The target was a virion structural protein, possibly a single domain of one, from an unclassified tailed phage of the class Caudoviricetes. The site of interest was a surface of strands and loops rich in charged residues.

Target sequence: MTYRVTVRASERIEASALKGRTSYLCAEKDEPLTLLGQIPGTDQFVVSVQDRARPLVFKAREHELKF

Starting antibody Fv: VH: EVQLQQSGPELVKPGASVKMSCKASGYTFTNNYAHWVKQKPGQGLEWIGFIRIYYGTTKYNEKFKGKATLTSDKSSSTAYMELSSLTSKDSAVYYCARTDQFVPSFLYWGQGTTLTVSS VL: DVLMTQTPLSLPVSLGDQASISCRSSQSLVSSKGNTFLEWYLQKPGQSPKLLIYKASNRLSGVPDRFSGSGSGTDFTLKISRVEAEDLGVYYCFQDHDSTKTFGGGTKLEIK

Predicted structure:
């Protein structure tokens, strides 16, 4: 069984859409997130908002997370 | 156009519970939060908490933990708030407010639900 | 919790006057990315609050340019360059930098 690691957003996390000028809210401060992993050689982590079928997945810097 | 319709006014006795609703129409994206805000008569605004409609995650103002319970029905885009163990201090107008995908502020507000708790 | 202090509590004006409303937070509202999570709302009598300004200085589309927000850190100002009758009501500052969101106590803009 793979153990899920929960972290929390240490601040509001927003991302820009790759196409266009829009940004969107990924997580509110202190919202629980599932830690999926760290991007090797960086301070970036891949996290998700819980939904088994279609999780919202995004990248966050170490300082945007509270372990 | 996005519209938030809240359930009608409630008159209840102390010690009871009440569950009020906030339904969105014209609102189709999944990454949305419903916030609840209390306003006592002639007074300011107090944030209660939020629910992330599609995912069900919640955050509460500590002052309202144990008082308020937030739930949602993602298929109807409806947020619910239940207030328990009511006292006269709970008499207020309760607003729901929702964020837009691109302006993550309280862009959309319901009309408010008036709760009166009378002894 | 972040304490939000608004002054004045009441601001009597004549139409056409400039109005200035202050909001002070007990903690910085600036994120690690430099965003300032301070908002301004107007609540007219009998109505729900309406968003005017987000991230301290960004006017919502449709808000007249006579409204301007400024400040950073802990001190913020909303200015109305020429008050019109439709601007009357109670103004609230709001922070969503902290996990517990808080409103200021309100400033009533009214005709003197």
């Amino acid at each position: 069984m793979t153990y899920r690691v929960t972290v929390r957003a240490s601040e509001r996390i927003e991302a820009s859409a790759l196409k266009g000028r829009t940004s969107y809210l990924c997580a509110e401060k202190d919202e629980p997130l599932t830690l999926l992993g760290q991007i090797p050689g960086t301070d970036q982590f891949v996290v998700s908002v819980q939904d088994r079928a279609r999780p919202l997945v995004f990248k966050a810097r170490e300082h945007e997370l509270k372990f | 156009e996005v519209q938030l319709q809240q359930s009608g006014p409630e008159l209840v006795k102390p010690g009871a519970s009440v569950k009020m609703s906030c339904k969105a129409s014209g609102y189709t994206f999944t990454n949305n939060y419903a916030h609840w805000v209390k306003q006592k008569p002639g007074q300011g605004l107090e944030w209660i908490g939020f629910i992330r409609i599609y995912y069900g995650t919640t955050k509460y103002n500590e002052k309202f933990k144990g008082k308020a319970t937030l739930t949602s029905d993602k298929s109807s885009s409806t947020a619910y708030m239940e207030l328990s163990s009511l006292t006269s201090k709970d008499s207020a107008v309760y607003y729901c407010a929702r964020t837009d995908q691109f302006v993550p502020s309280f862009l959309y507000w319901g009309q408010g639900t008036t709760l009166t708790v009378s002894s | 919790d972040v304490l939000m202090t608004q002054t004045p509590l009441s601001l009597p004006v004549s139409l056409g006057d400039q109005a200035s409303i202050s909001c002070r937070s007990s903690q910085s509202l600036v994120s690690s990315k430099g965003n300032t999570f301070l908002e301004w709302y107007l609540q007219k009598p009998g109505q729900s609050p309406k968003l005017l300004i987000y991230k301290a200085s960004n006017r919502l589309s449709g808000v007249p340019d006579r409204f301007s927000g400024s400040g950073s850190g802990t001190d913020f100002t909303l200015k109305i360059s020429r008050v019109e009758a439709e601007d009357l009501g109670v103004y609230y500052c709001f922070q969503d930098h902290d996990s517990t969101k808080t409103f200021g106590g309100g400033t009533k803009l009214e005709i003197k």

Residues were numbered sequentially along each chain. All structures, and all judgments of whether binding rose, fell or held, came from computation rather than experiment. Each mutant was compared with the parent sequence, the best design up to that point.

## Mutant 1

The first mutant combined heavy-chain R52M+T57N with light-chain S32Y+S99W. The starting antibody had no reliable pose, so the old residues had no assignable contacts. The result was predicted to bind more loosely than the parent sequence. It too lacked a reliable pose, leaving the decline unexplained.

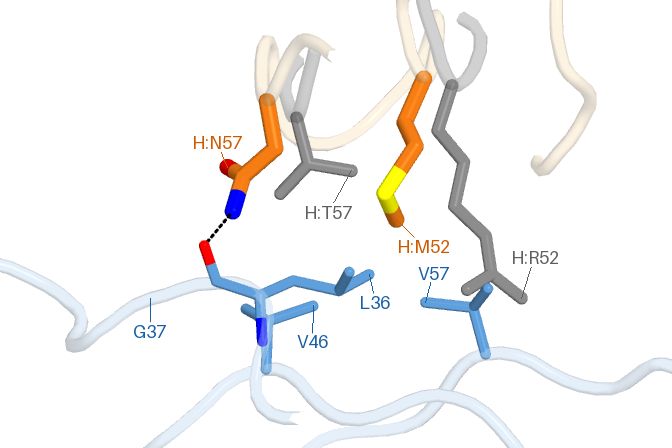
Heavy-chain R52M+T57N is overlaid near target L36, G37, V46 and V57, with old side chains gray, new ones orange and target residues blue. Only one of the repeated predictions is pictured each time, with dashes for its possible hydrogen bonds; a bond that most other predictions lack is treated as absent in the text.

## Mutant 2

Heavy-chain Y33F came with light-chain S32G+K33F+F37S, again at positions without known contacts. Swapping these in left a weaker predicted binder, whose placement remained uncertain.

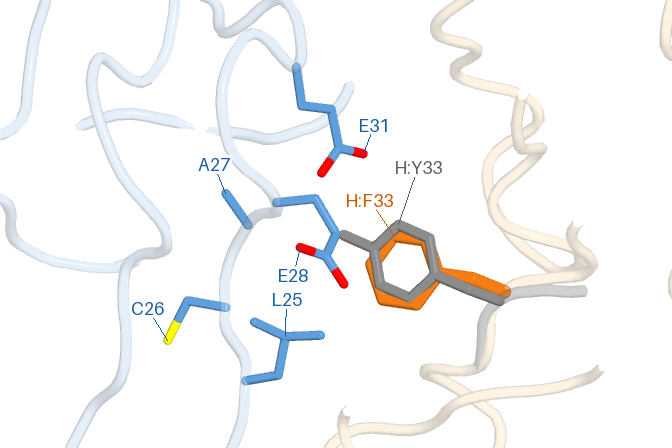
Heavy-chain Y33F is shown with target L25 to E28 and E31.

## Mutant 3

Heavy-chain Y33V+F102I and light-chain K33A replaced three large side chains whose partners were unknown. Grafting them on loosened the predicted grip, and no dependable pose emerged to explain why.

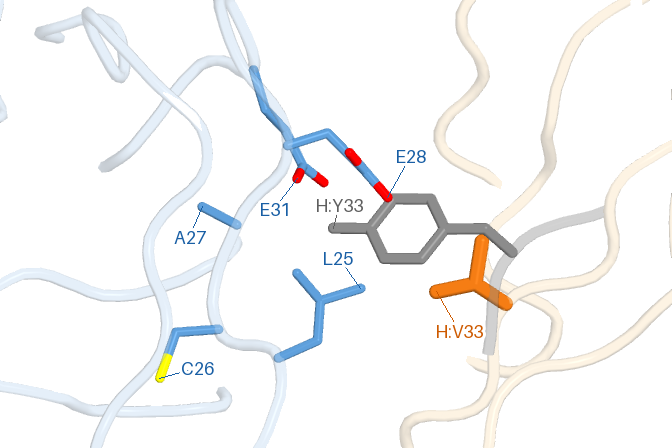
Heavy-chain Y33V is shown with target L25 to E28 and E31.

## Mutant 4

Heavy-chain Y33F was next evaluated with light-chain S31N+D98H, still without contacts to consult. The mutant was predicted to bind about as tightly as the parent sequence. Its pose stayed unresolved, and the starting antibody was retained.

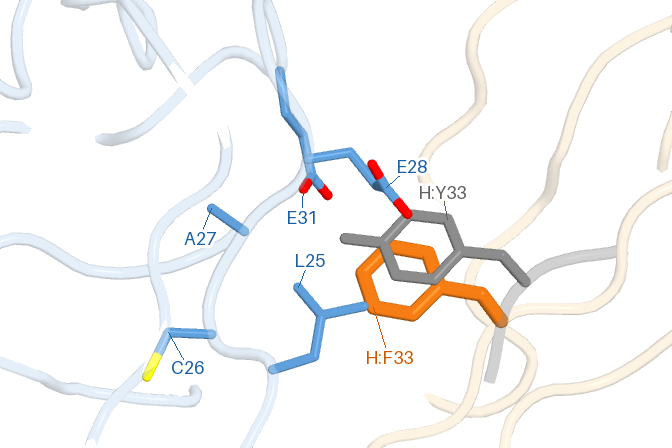
Heavy-chain Y33F appears beside target L25 to E28 and E31.

## Mutant 5

Heavy-chain F102V and light-chain D98H changed two CDR3 residues with no established partners. They gave a stronger predicted binder, which became the parent sequence.

A credible pose now appeared, with heavy-chain V102 grazing target T22 and S23, and light-chain H98 grazing target K29. Such faint contacts explained little. D98H had brought no gain in mutant 4, so the smaller side chain at 102 may have mattered, although it was never tested alone.

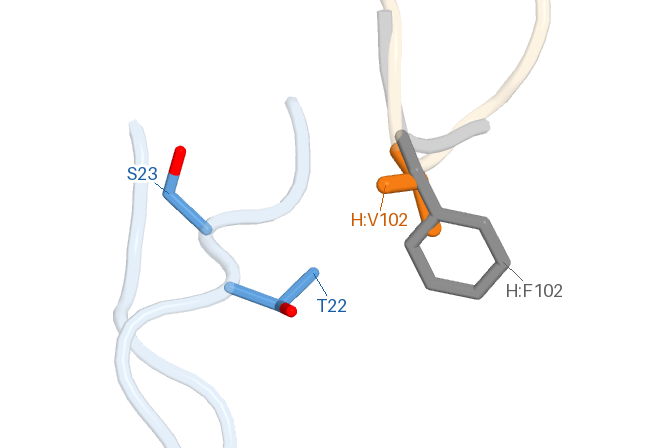
Heavy-chain F102V is shown with target T22 and S23.

## Mutant 6

Heavy-chain T57Y was paired with light-chain S31N. The threonine had hydrogen-bonded to target E31 and rested on P32, while the serine had only brushed target E11. The pair improved the predicted grip and was carried forward.

Heavy-chain Y57 lay against target E31 and P32 and hydrogen-bonded to the D30 backbone. Light-chain N31 still only brushed target E11, and contacts elsewhere with target R12 and E14 disappeared. Tyrosine was the likelier contributor, since its ring can cover a proline while its hydroxyl reaches a polar partner.

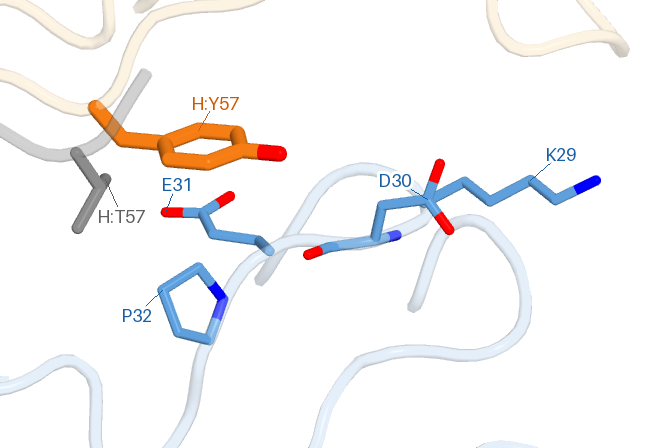
Heavy-chain T57Y is shown with target K29 to P32.

## Mutant 7

This mutant combined heavy-chain Y33H+Y55F with light-chain K33R. Heavy-chain Y33 had contacted target L25, E28 and E31, and Y55 had packed against target V49 and D51 while hydrogen-bonding to the R54 backbone. Light-chain K33 had formed a salt bridge with target E64. Predicted binding was far looser.

Light-chain R33 kept the bridge, but heavy-chain H33 and F55 lost the hydrogen bonds to the target E28 and R54 backbones, respectively. Salt bridges from heavy-chain K59 to target D30 and K74 to target D51 also vanished. Removing the hydroxyl at 55 plausibly contributed.

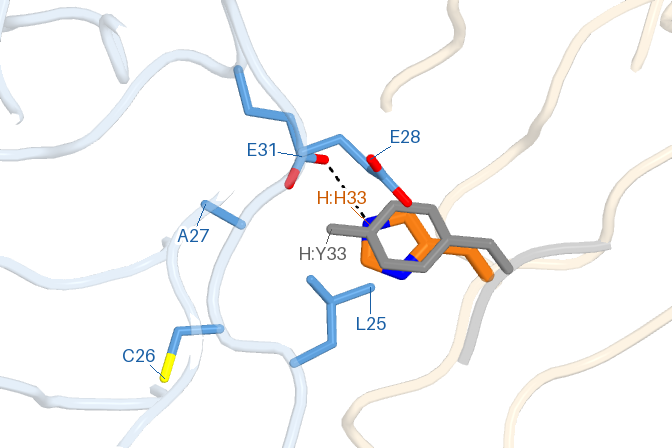
Heavy-chain Y33H is shown with target L25 to E28 and E31.

## Mutant 8

Light-chain S32A+S99Y replaced serines that had hydrogen-bonded to target E11 and D30, respectively. The swap left a weaker predicted binder. Both new residues made only glancing contact with those acids, suggesting that small hydroxyl donors suited the carboxylates better.

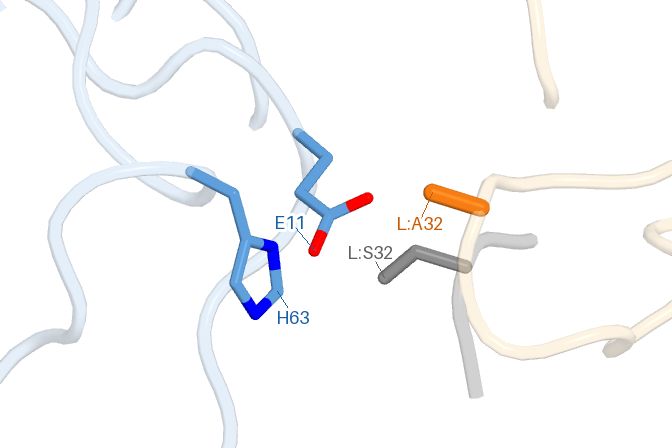
Light-chain S32A is shown with target E11 and H63.

## Mutant 9

Heavy-chain N32T+Q101L accompanied light-chain A56V. Of the old residues, only Q101 had a steady contact, against target Y24. The predicted grip was essentially unchanged, and the parent sequence stayed.

Heavy-chain L101 kept that contact and added a backbone hydrogen bond with target L25, while the other two positions remained out of contact. Position 101 apparently tolerated a nonpolar side chain.

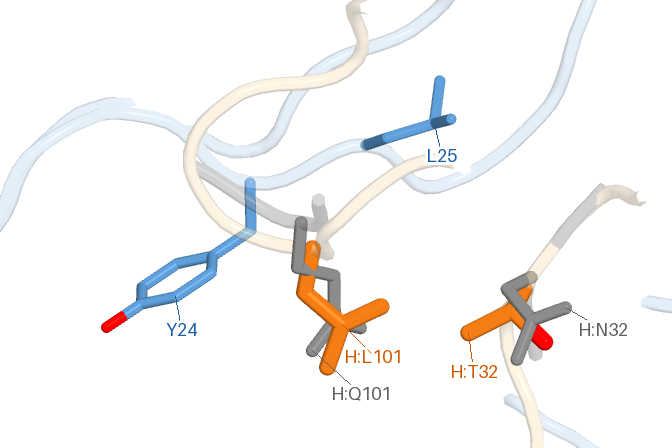
Heavy-chain N32T+Q101L is shown with target Y24 and L25.

## Mutant 10

The mutations were heavy-chain N31S+F50P+Y57D. N31 had grazed target Y24, L25 and L56, F50 had rested on target E28, and Y57 had engaged target D30 to P32. The mutant was predicted to bind far more loosely.

No reliable pose survived. Aspartate could have been repelled by target D30 and E31, and proline could have distorted the heavy-chain strand, but these effects could not be separated.

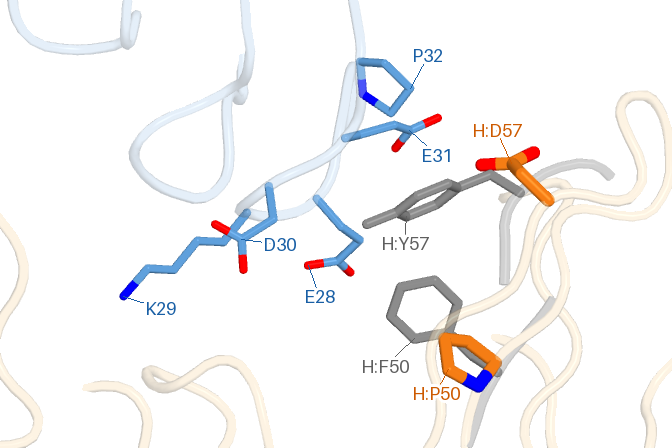
Heavy-chain F50P+Y57D is overlaid beside target E28 to P32.

## Mutant 11

Heavy-chain Y54F was joined by light-chain S99Y. Y54 had both packed against and hydrogen-bonded to target R54, and S99 had hydrogen-bonded to target D30. Swapping them in weakened predicted binding.

Heavy-chain F54 lay against target D51 and R54, and light-chain Y99 against target D30, but both hydrogen bonds were gone. Packing seemed a poor substitute at these charged residues.

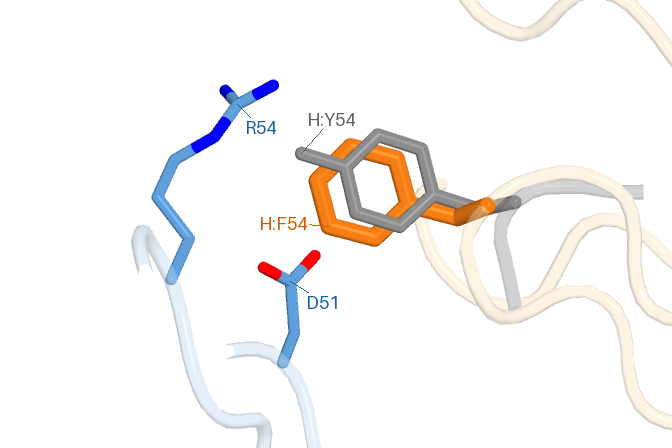
Heavy-chain Y54F is shown with target D51 and R54.

## Mutant 12

Heavy-chain Q101M+V103I came with light-chain D96N+H97Y. Heavy-chain Q101 had rested on target Y24, and V103 had no steady partner. Light-chain D96 had formed a salt bridge with target R12, and H97 had grazed target K29. Together the mutations improved the predicted grip and entered the parent sequence.

Heavy-chain M101 gained packing and a backbone hydrogen bond with target L25, while I103 made no steady contact. Light-chain N96 hydrogen-bonded to target R12 through both side chain and backbone, and Y97 covered target E11 and R12. Heavy-chain P104 and light-chain F37 also engaged R12. Enclosing this arginine may have outweighed losing its salt bridge.

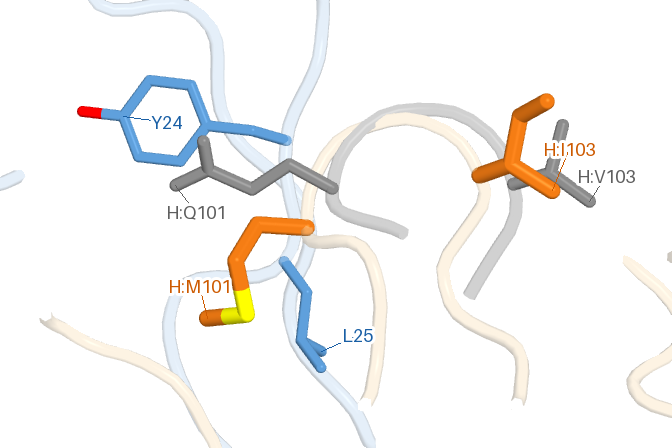
Heavy-chain Q101M+V103I is shown with target Y24 and L25.

## Mutant 13

Next came heavy-chain Y33V+D100K+F106L. Y33 had packed against target L25, E28 and E31 with two hydrogen bonds, whereas D100 and F106 had no steady contacts. The mutant was a tighter predicted binder and became the parent sequence.

Heavy-chain V33 merely grazed target L25, and K100 and L106 made no steady contact, so direct interactions did not explain the gain. The loops may have settled differently: heavy-chain V102 and light-chain K55 gained hydrogen bonds to target S23, and light-chain N31 packed against target E11.

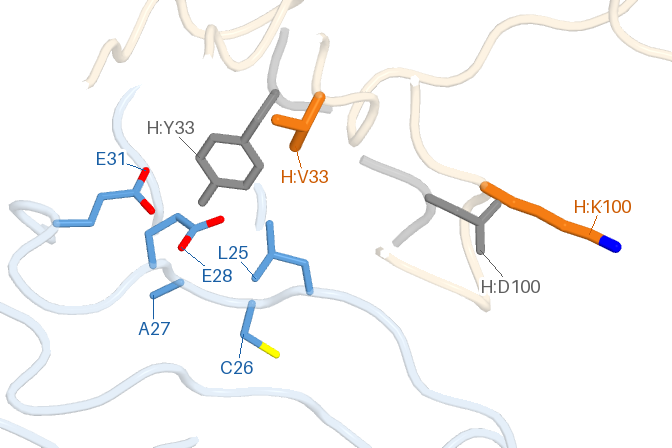
Heavy-chain Y33V+D100K is shown with target L25 to E28 and E31.

## Mutant 14

Heavy-chain Y57R was combined with light-chain F37Y+N58E+S99Y. Heavy-chain Y57 had covered target E31 and P32. Light-chain F37 had touched target R12 and E14, N58 had touched R21, and S99 had hydrogen-bonded to D30. The swap left a much weaker predicted binder.

New salt bridges joined heavy-chain R57 to target E31 and light-chain E58 to target R21, and light-chain Y37 kept the old packing. However, light-chain Y99 spread over target E28 to E31 without the hydrogen bond. Heavy-chain Y55 lost its bond to the target R54 backbone, and K74 its bridge to target D51. The added charge pairs apparently could not compensate.

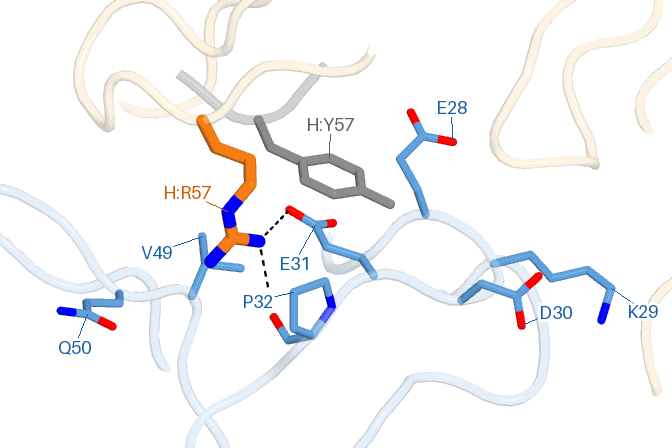
Heavy-chain Y57R is shown with target E28 to P32, V49 and Q50.

## Mutant 15

Heavy-chain Y57M+I103R accompanied light-chain Y97K. Heavy-chain Y57 had covered target E31 and P32, I103 had brushed target T22 and S23, and light-chain Y97 had covered target E11 and R12. Grafting these on greatly loosened the predicted grip.

Heavy-chain R103 gained hydrogen bonds to the target R21 and S23 backbones, but M57 lost target P32, and light-chain K97 only grazed target R12 and K29. Losing two rings and placing positive charges near target arginines were plausible causes.

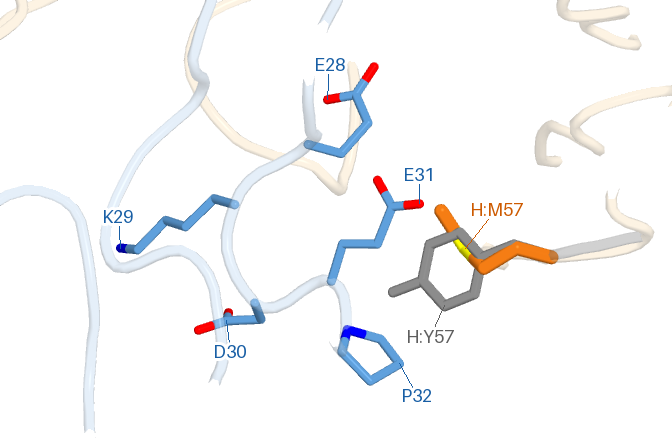
Heavy-chain Y57M is shown with target E28 to P32.

## What the predictions favored

Mutant 13 was best overall, with a confidently modelled interface and far better predicted binding than the start. It carried heavy-chain Y33V+T57Y+D100K+Q101M+F102V+V103I+F106L and light-chain S31N+D96N+H97Y+D98H.

Final sequence: VH: EVQLQQSGPELVKPGASVKMSCKASGYTFTNNVAHWVKQKPGQGLEWIGFIRIYYGYTKYNEKFKGKATLTSDKSSSTAYMELSSLTSKDSAVYYCARTKMVIPSLLYWGQGTTLTVSS VL: DVLMTQTPLSLPVSLGDQASISCRSSQSLVNSKGNTFLEWYLQKPGQSPKLLIYKASNRLSGVPDRFSGSGSGTDFTLKISRVEAEDLGVYYCFQNYHSTKTFGGGTKLEIK

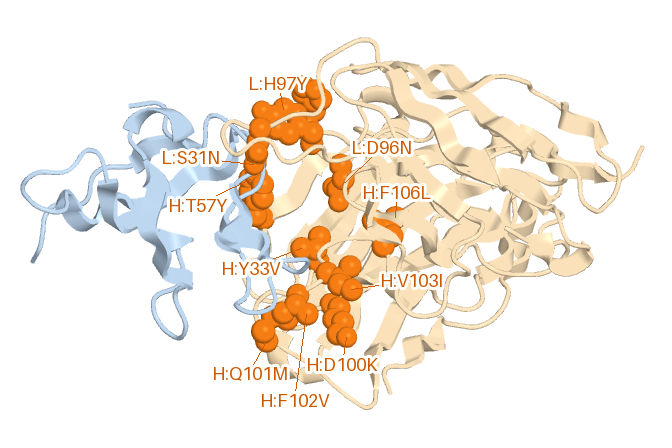
The final complex is shown with the target pale blue, the antibody pale orange and mutated side chains as orange spheres.

Because mutations came in groups, individual preferences remained inferences. On the heavy chain, the predictions favored tyrosines at 54, 55 and 57, covering target V49, D51, R54, E31 and P32. R52 and K74 supplied positive partners for target E31 and D51, while a compact V102 sat against T22 and bonded to the S23 backbone.

On the light chain, they favored surrounding target E11 and R12 with polar N31, S32 and N96 and aromatic F37 and Y97. K33, K55 and K101 paired with target E64, E14 and E28, and a small hydroxyl at 99 suited target D30.

The predictions argued against replacing heavy-chain Y57, removing the hydroxyls at heavy-chain 54 or 55, putting a bulky ring at light-chain 99, or trading established packing and hydrogen bonds for extra charges.